# An antibody Fv against a Neptuniibacter STAS domain protein

The starting design is an antibody Fv that sets its heavy and light loops against a mostly helical surface of a STAS domain-containing protein from an unclassified Neptuniibacter. All structures and binding outcomes here are computed, and none has been tested by experiment.

Target: MMDANSVLAMPEELSIANVTEWQQKLGNYLNSVDSVVLDGAQLSRVDTAALQLLTAFCLKAQNLQKSVEWKNPSDSLVKTACQLGLEKTLSLKND

Starting design: VH: QVQLLESGAVLARPGTSVKISCKASGFTFRLYSDHWVKQRPGQGLEWIGGNMPALGLTMYDPKFQGRVTITADTSTSTVFMELSSLRSEDTAVYYCARFDVTKGMYWGQGTLVTVSS VL: DIQMTQSPSSLSASVGDRVTITCKASQDIGGFLSWYQQKPEKAPKSLIYYTDILVDGVPSRFSGSGSGTDYTLTISSLQPEDFATYYCLQSFSSPWTFGGGTKVEIK

Folding the sequences together gives this model.
Amino acid sequence: MMDANSVLAMPEELSIANVTEWQQKLGNYLNSVDSVVLDGAQLSRVDTAALQLLTAFCLKAQNLQKSVEWKNPSDSLVKTACQLGLEKTLSLKND
Amino acid sequence: QVQLLESGAVLARPGTSVKISCKASGFTFRLYSDHWVKQRPGQGLEWIGGNMPALGLTMYDPKFQGRVTITADTSTSTVFMELSSLRSEDTAVYYCARFDVTKGMYWGQGTLVTVSS
Amino acid sequence: DIQMTQSPSSLSASVGDRVTITCKASQDIGGFLSWYQQKPEKAPKSLIYYTDILVDGVPSRFSGSGSGTDYTLTISSLQPEDFATYYCLQSFSSPWTFGGGTKVEIK
Repeated sequence: MMDANSVLAMPEELSIANVTEWQQKLGNYLNSVDSVVLDGAQLSRVDTAALQLLTAFCLKAQNLQKSVEWKNPSDSLVKTACQLGLEKTLSLKND
Repeated sequence: QVQLLESGAVLARPGTSVKISCKASGFTFRLYSDHWVKQRPGQGLEWIGGNMPALGLTMYDPKFQGRVTITADTSTSTVFMELSSLRSEDTAVYYCARFDVTKGMYWGQGTLVTVSS
Repeated sequence: DIQMTQSPSSLSASVGDRVTITCKASQDIGGFLSWYQQKPEKAPKSLIYYTDILVDGVPSRFSGSGSGTDYTLTISSLQPEDFATYYCLQSFSSPWTFGGGTKVEIK
């Protein structure tokens, strides 16, 4: 059980193969913390389902007025988010 | 503001092809997918297929037996659906739709295709 | 293919009623479910995506819930403009599949 200050470690790959598992993990995490911190140190591979899951998660956190921060986002994740116009939505770029 | 504008109604013969266009305007995000949805008179909605241009990904419902082709011209912000070997059961309204991952689904006005001998 | 069983297929209700429409997926769809409203001779209108995120401009009387295989659209106080047919759509796995629709009629 996670406490209000815990960091959620993201997997090396987030994709259609594991998105239902991670929907549950992200949902449980969101309900257990006051602010979201995602550790992207290992996260290097995402597909369309992963990007949609992360987008839905960040939008839900925003609706709950919970901040989202990334620890160690990979350069590739940040670049992909920027190329797709998702950098602000995913909290991968300051305003 | 966002808009999807479809090409006009079509009257076609069985065995021929139809190509419908859908022009998108006002969209600012690059992660989206475009979809085609069929609705026969008095019937529900049926997904035909979709395309995500940023990832070069196209998906089809196998029920169309390879008769459908979805393409896009990103320079004109237009997506197309071509349906070949038309049958009477292809008479329907065809909607284009764009799923924006941050805003949800936007819909075109629909294109009536009538297949008659 | 993921089958979406939508129920009821039709219902009669009065203005002010609470209306609940359900969709059951044949497998876990991870919250990749959206809801649409359609009036006769009109294009569908998007209400909710990702289970419970309300589309901008949609009245707050509409809400979504669910997880796994079971999902629900709720209209907390039915208004005259809400008489329409409602559809769910799973967007988890190709081919994407709609529910059969629920026609909401005046009692």

Numbering runs sequentially along each chain, and binder residues are marked heavy or light. The heavy loops meet target T48, L51, Q52 and Q83 to G85. Light CDR1 and CDR3 cover target I16, V19 and T20, while light CDR2 lies along target Q52, A56, L59 and K60. Each design is compared with its parent, the best design so far.

## Light CDR2 and the heavy loops

Problem: Light D52, in CDR2, packs against target K60 and forms a salt bridge with it. What does light D52E do?

Solution: The predicted loss is large, and no reliable binding pose emerges. Glutamate keeps the charge but is one carbon longer, so the pairing may depend on aspartate's shorter reach.

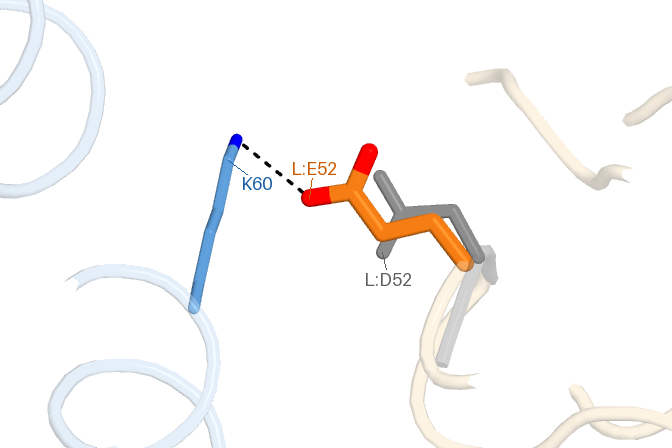
Light D52E beside target K60, with the old side chain gray, the new one orange and target residues blue, as in all close-ups. These views use one predicted model apiece and draw its polar contacts as dashes; some don't hold up in repeat predictions, and the text doesn't count them.

Problem: Heavy F29, in CDR1, rests on target G85. How does heavy F29M fare?

Solution: It is predicted to be advantageous, and this design becomes the parent. Methionine contacts target L86 instead, its flexible chain probably finding a better hydrophobic partner there.

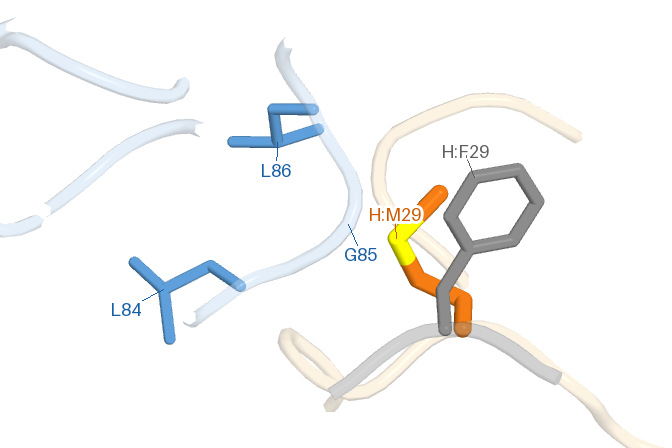
Heavy F29M with target L84, G85 and L86.

Problem: Light Y50, in CDR2, lies against target Q52 and A56, and its backbone hydrogen-bonds to target K60. What follows from light Y50Q?

Solution: It is expected to hurt badly. Glutamine keeps only the A56 contact. Heavy T102 also leaves target T89, and light Y49 leaves target L59. A broad ring seems to seat this loop better than a slim polar chain.

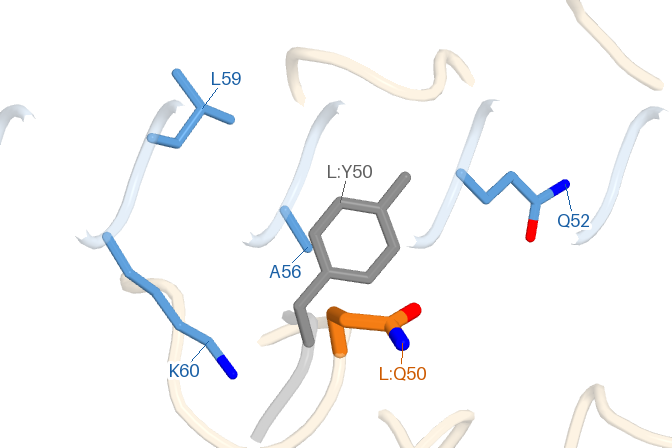
Light Y50Q with target Q52, A56, L59 and K60.

Problem: Heavy F99, in CDR3, only grazes target Q52. What is the effect of heavy F99L?

Solution: The result is a predicted loss. Leucine grazes the same residue, so the contacts offer no explanation. The ring may support the antibody's own loops.

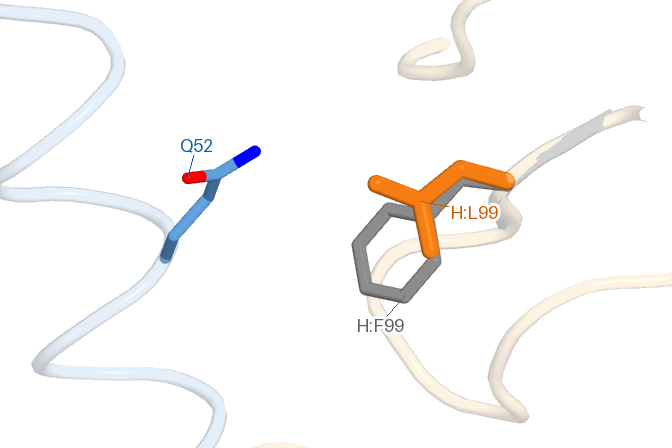
Heavy F99L near target Q52.

Problem: Heavy M52, in CDR2, touches target T48, heavy F99 skims target Q52, and light Y50 meets target Q52, A56 and K60. What happens with heavy M52Q, heavy F99E and light Y50N together?

Solution: The combination is predicted to be very damaging, and its placement on the target is uncertain. Each mutation trades a largely nonpolar side chain for a polar one, but their effects cannot be separated.

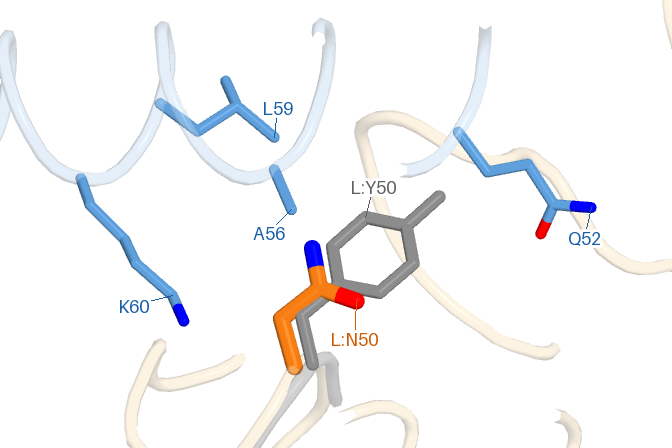
Light Y50N, laid onto the parent's pose, with target Q52, A56, L59 and K60.

## The first CDR of each chain

Problem: Light G30 makes only faint contact with target T20 and Q23. What does light G30A change?

Solution: It brings a predicted gain and is carried forward. The added methyl group packs against target V19 and T20, probably filling a small gap. Light Y50 gains a hydrogen bond to target Q52 and light D52 packs against target K60, while heavy L55 leaves target T48 and light F32 leaves target V19.

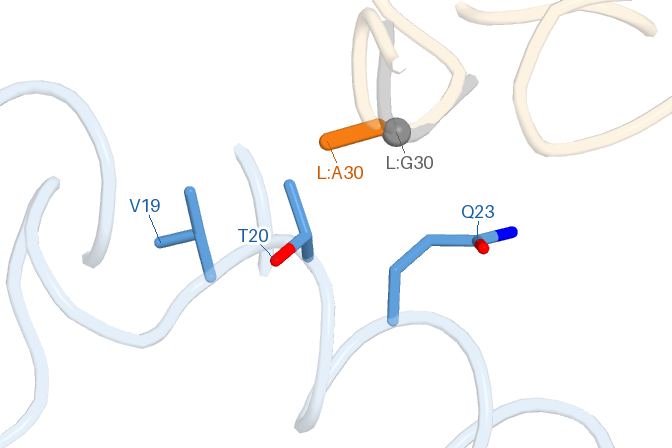
Light G30A with target V19, T20 and Q23.

Problem: In this parent, heavy L31 touches target L84, and light I53, in CDR2, touches target L59 and K60. How do heavy L31F and light I53L perform together?

Solution: The pair is expected to help, and both mutations stay. Heavy F31 spans target T48, L51, L84 and L86, while light L53 keeps the same partners. Heavy L55 regains target T48, and light F92 reaches target V19. A ring filling a hydrophobic patch is a plausible reason, though neither mutation is tested alone.

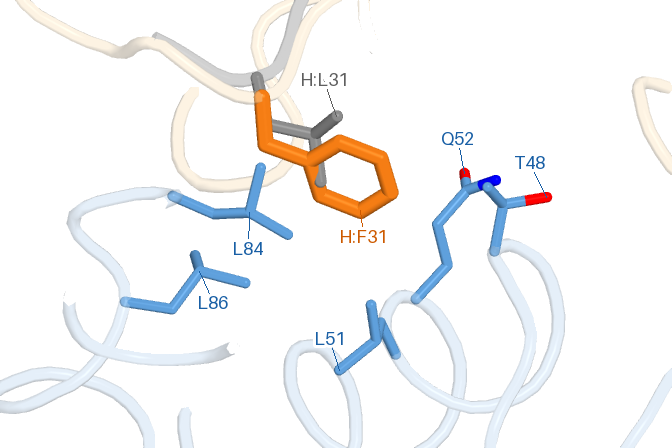
Heavy L31F with target T48, L51, Q52, L84 and L86.

Problem: Heavy F31 now covers that patch, and light D28 rests on target T20. What comes of heavy F31L with light D28K?

Solution: A predicted loss follows. Leucine retains only target L84, and lysine still touches target T20. This fits a role for the ring, but the charge reversal could also contribute.

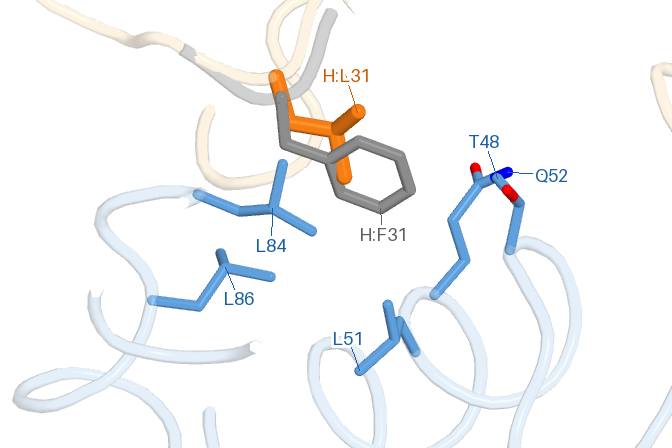
Heavy F31L with target T48, L51, Q52, L84 and L86.

## The loops facing the target's helices

Problem: Heavy L55, in CDR2, touches target T48. Light Y50 hydrogen-bonds to target Q52 while also meeting A56 and K60, and light L53 touches target L59 and K60. What do heavy L55I, light Y50F and light L53M do?

Solution: Together they are predicted to be strongly damaging. The hydrogen bond to Q52 disappears, yet all keep their packing partners, and heavy V101 gains target T55. These small shifts do not readily explain so large a drop.

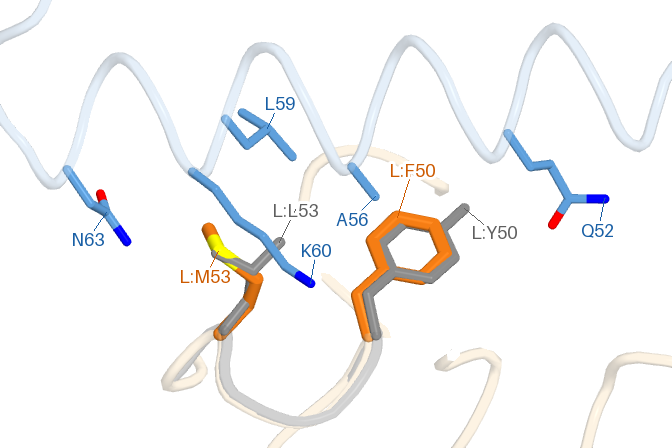
Light Y50F and L53M with target Q52, A56, L59, K60 and N63.

Problem: Light A30 sits against target V19 and T20. How does light A30Y compare?

Solution: The predicted loss is large. Tyrosine hydrogen-bonds to target T20, and its backbone to target Q23, but it gives up V19. Light D28 leaves target T20, while heavy V101 and light Y50 lose interactions with target Q52. A space that suits a methyl group probably cannot take a ring without displacing the binder.

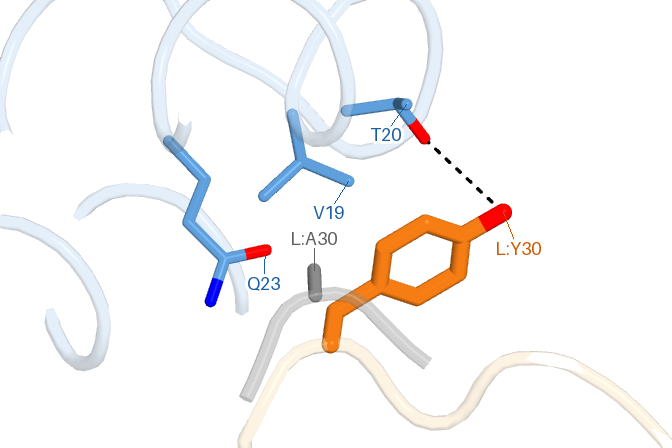
Light A30Y with target V19, T20 and Q23.

Problem: Heavy T102, in CDR3, packs against target T89. What results from heavy T102P?

Solution: It is expected to hurt considerably. Proline touches target L59 instead, heavy R30 loses its hydrogen bond to the backbone of target C82, and light D28 leaves target T20. Such scattered changes suggest that proline's rigid backbone reshapes the loop and shifts the Fv.

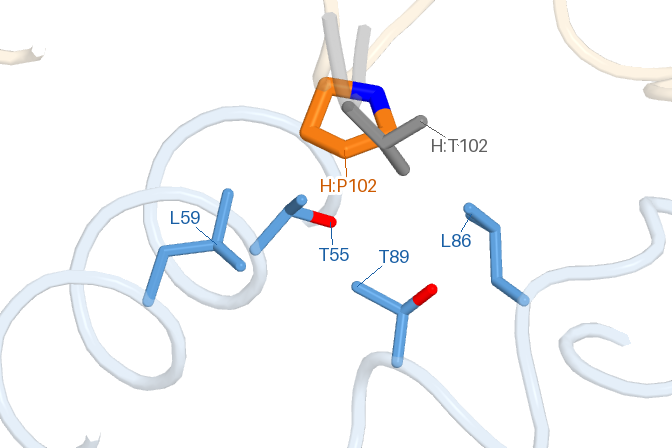
Heavy T102P with target T55, L59, L86 and T89.

Problem: Light Y50 both packs against target Q52 and hydrogen-bonds to it. What does light Y50F do alone?

Solution: It is predicted to be tolerated, with essentially no change, so the parent stays. Phenylalanine loses that bond but keeps the packing on target Q52 and A56 and the backbone bond to target K60. The ring appears to matter more than the hydroxyl. The earlier drop with this mutation therefore probably involves heavy L55I or light L53M.

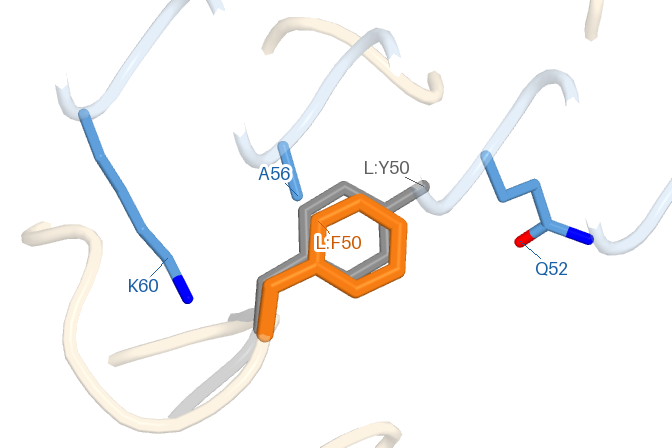
Light Y50F with target Q52, A56 and K60.

Problem: Heavy R30, in CDR1, hydrogen-bonds to the backbone of target C82 and Q83 and lies on target L84. Light L53 touches target L59 and K60. What about heavy R30I with light L53I?

Solution: The pair gives a large predicted loss. Heavy I30 merely brushes target Q83 and L84, and light I53 trades target K60 for A56. Losing arginine's hydrogen bonds is a likely cause, although the light mutation may share the blame.

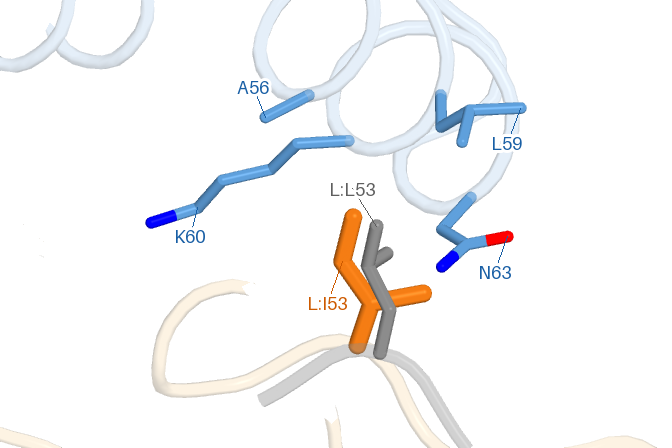
Light L53I with target A56, L59, K60 and N63.

## Around target L59 and K60

Problem: Light L53 lies against target L59 and K60. How does light L53H fare?

Solution: Histidine is predicted to be highly damaging, leaving no dependable pose. A polar ring may be a poor match for the leucine and the lysine's hydrocarbon stem.

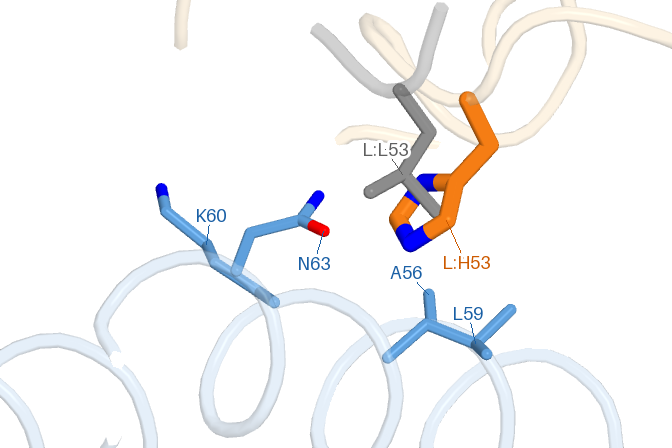
Light L53H with target A56, L59, K60 and N63.

Problem: Heavy T102 touches target T89, light Y50 meets target Q52, A56 and K60, and light L53 meets target L59 and K60. What follows from heavy T102L, light Y50F and light L53E?

Solution: The set is expected to hurt severely, and the binder cannot be placed with confidence. Since light Y50F is neutral alone, suspicion falls on the bulkier CDR3 residue or the charge beside target L59.

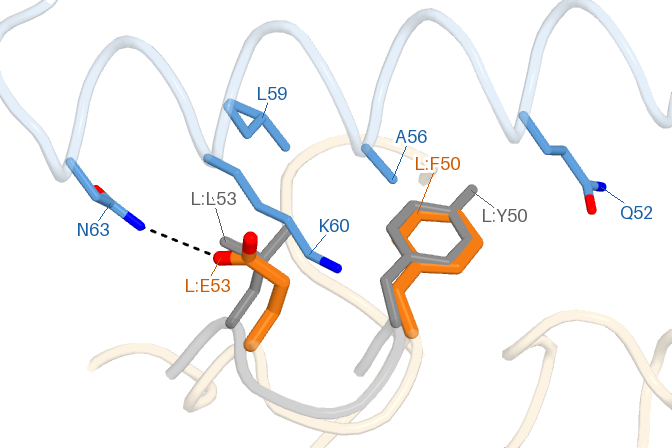
Light Y50F and L53E with target Q52, A56, L59, K60 and N63.

Problem: Heavy F99 skims target Q52, and light D52 forms the salt bridge with target K60. What do heavy F99A and light D52L do?

Solution: They bring a steep predicted loss, with no trustworthy pose. Leucine cannot form the salt bridge, and alanine removes the ring. Either could matter, as single mutations at both positions are also unfavorable.

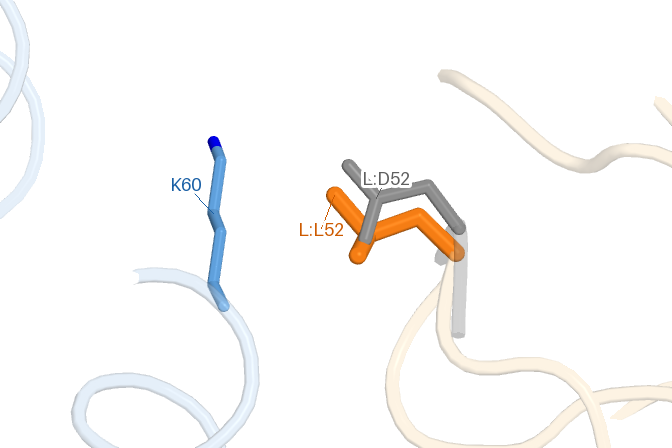
Light D52L beside target K60.

Problem: The parent still has light L53 on target L59 and K60. What is the effect of light L53Y?

Solution: It is predicted to be very damaging. Tyrosine keeps both partners and adds hydrogen bonds to the backbone of target A56 and K60. However, light Y50 comes away from target Q52, and heavy T102 from target T89. The larger ring probably disturbs the neighboring fit.

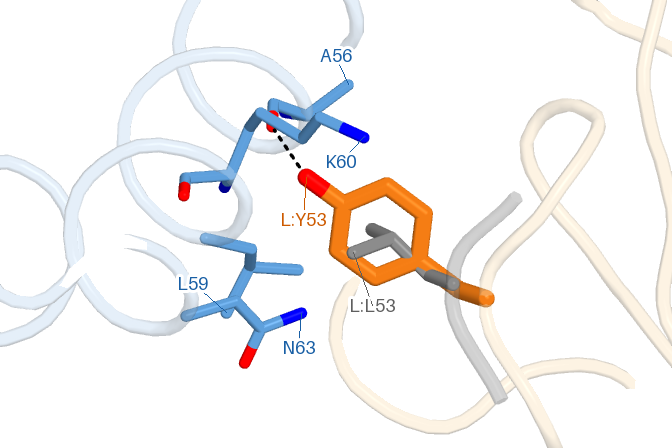
Light L53Y with target A56, L59, K60 and N63.

## Heavy CDR2 and light CDR3

Problem: Heavy A54 hardly reaches target L84, heavy L55 touches target T48, and light F92 covers target I16, V19 and T20. How do heavy A54I, heavy L55K and light F92L perform?

Solution: Together they yield a predicted gain and are kept. Heavy I54 packs against target L84, heavy K55 stays on target T48, and light L92 retains only target I16. Light A30 gains target Q23, while heavy T102 leaves target T89. Better coverage of L84 may help, but no mutation can be credited individually.

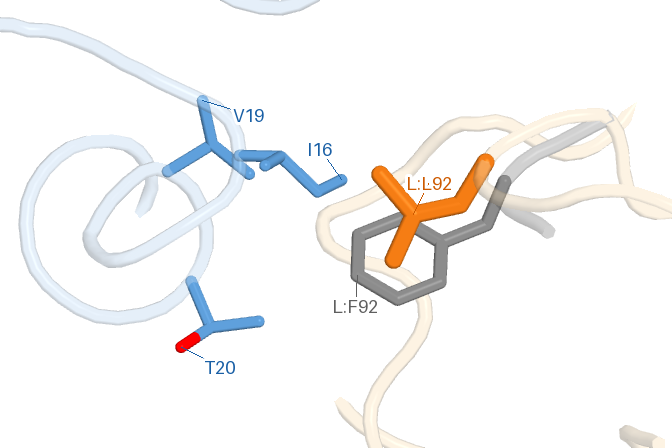
Light F92L with target I16, V19 and T20.

## What this target wants from a binder

That last design is the best overall, with a confidently modelled interface and a large predicted gain over the start. It carries heavy F29M, L31F, A54I and L55K, and light G30A, I53L and F92L.

Final design: VH: QVQLLESGAVLARPGTSVKISCKASGFTMRFYSDHWVKQRPGQGLEWIGGNMPIKGLTMYDPKFQGRVTITADTSTSTVFMELSSLRSEDTAVYYCARFDVTKGMYWGQGTLVTVSS VL: DIQMTQSPSSLSASVGDRVTITCKASQDIAGFLSWYQQKPEKAPKSLIYYTDLLVDGVPSRFSGSGSGTDYTLTISSLQPEDFATYYCLQSLSSPWTFGGGTKVEIK

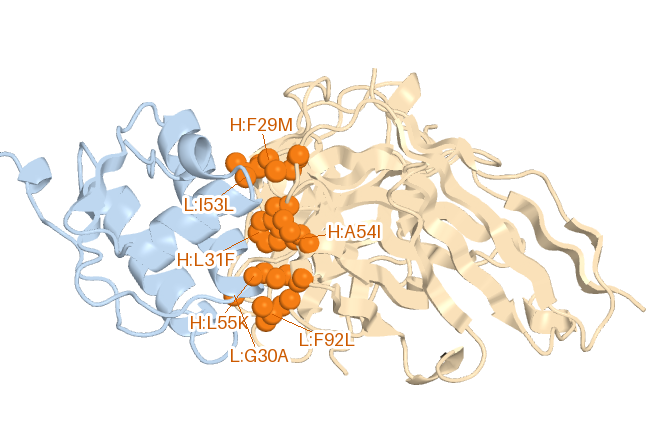
The whole final complex, with the target pale blue, the binder pale orange and side chains that differ from the start as orange spheres.

The predictions favor hydrophobic coverage of target L51, L84 and L86, with methionine at heavy 29. Phenylalanine at heavy 31, isoleucine at heavy 54 and arginine at heavy 30, which bonds to the target backbone, also look suitable, though that evidence comes from combined mutations.

Along target Q52 to K60, they favor an aromatic ring at light 50, aspartate at light 52 for the salt bridge, and a compact aliphatic residue such as leucine at light 53. Against target V19 and T20, light 30 does best with alanine. Heavy 99 is best left as phenylalanine despite its slight contact.

The predictions argue against polar or bulky rings at light 53, tyrosine at light 30, glutamine at light 50, glutamate at light 52 and proline at heavy 102. On this surface, a close fit appears to be worth more than extra hydrogen bonds.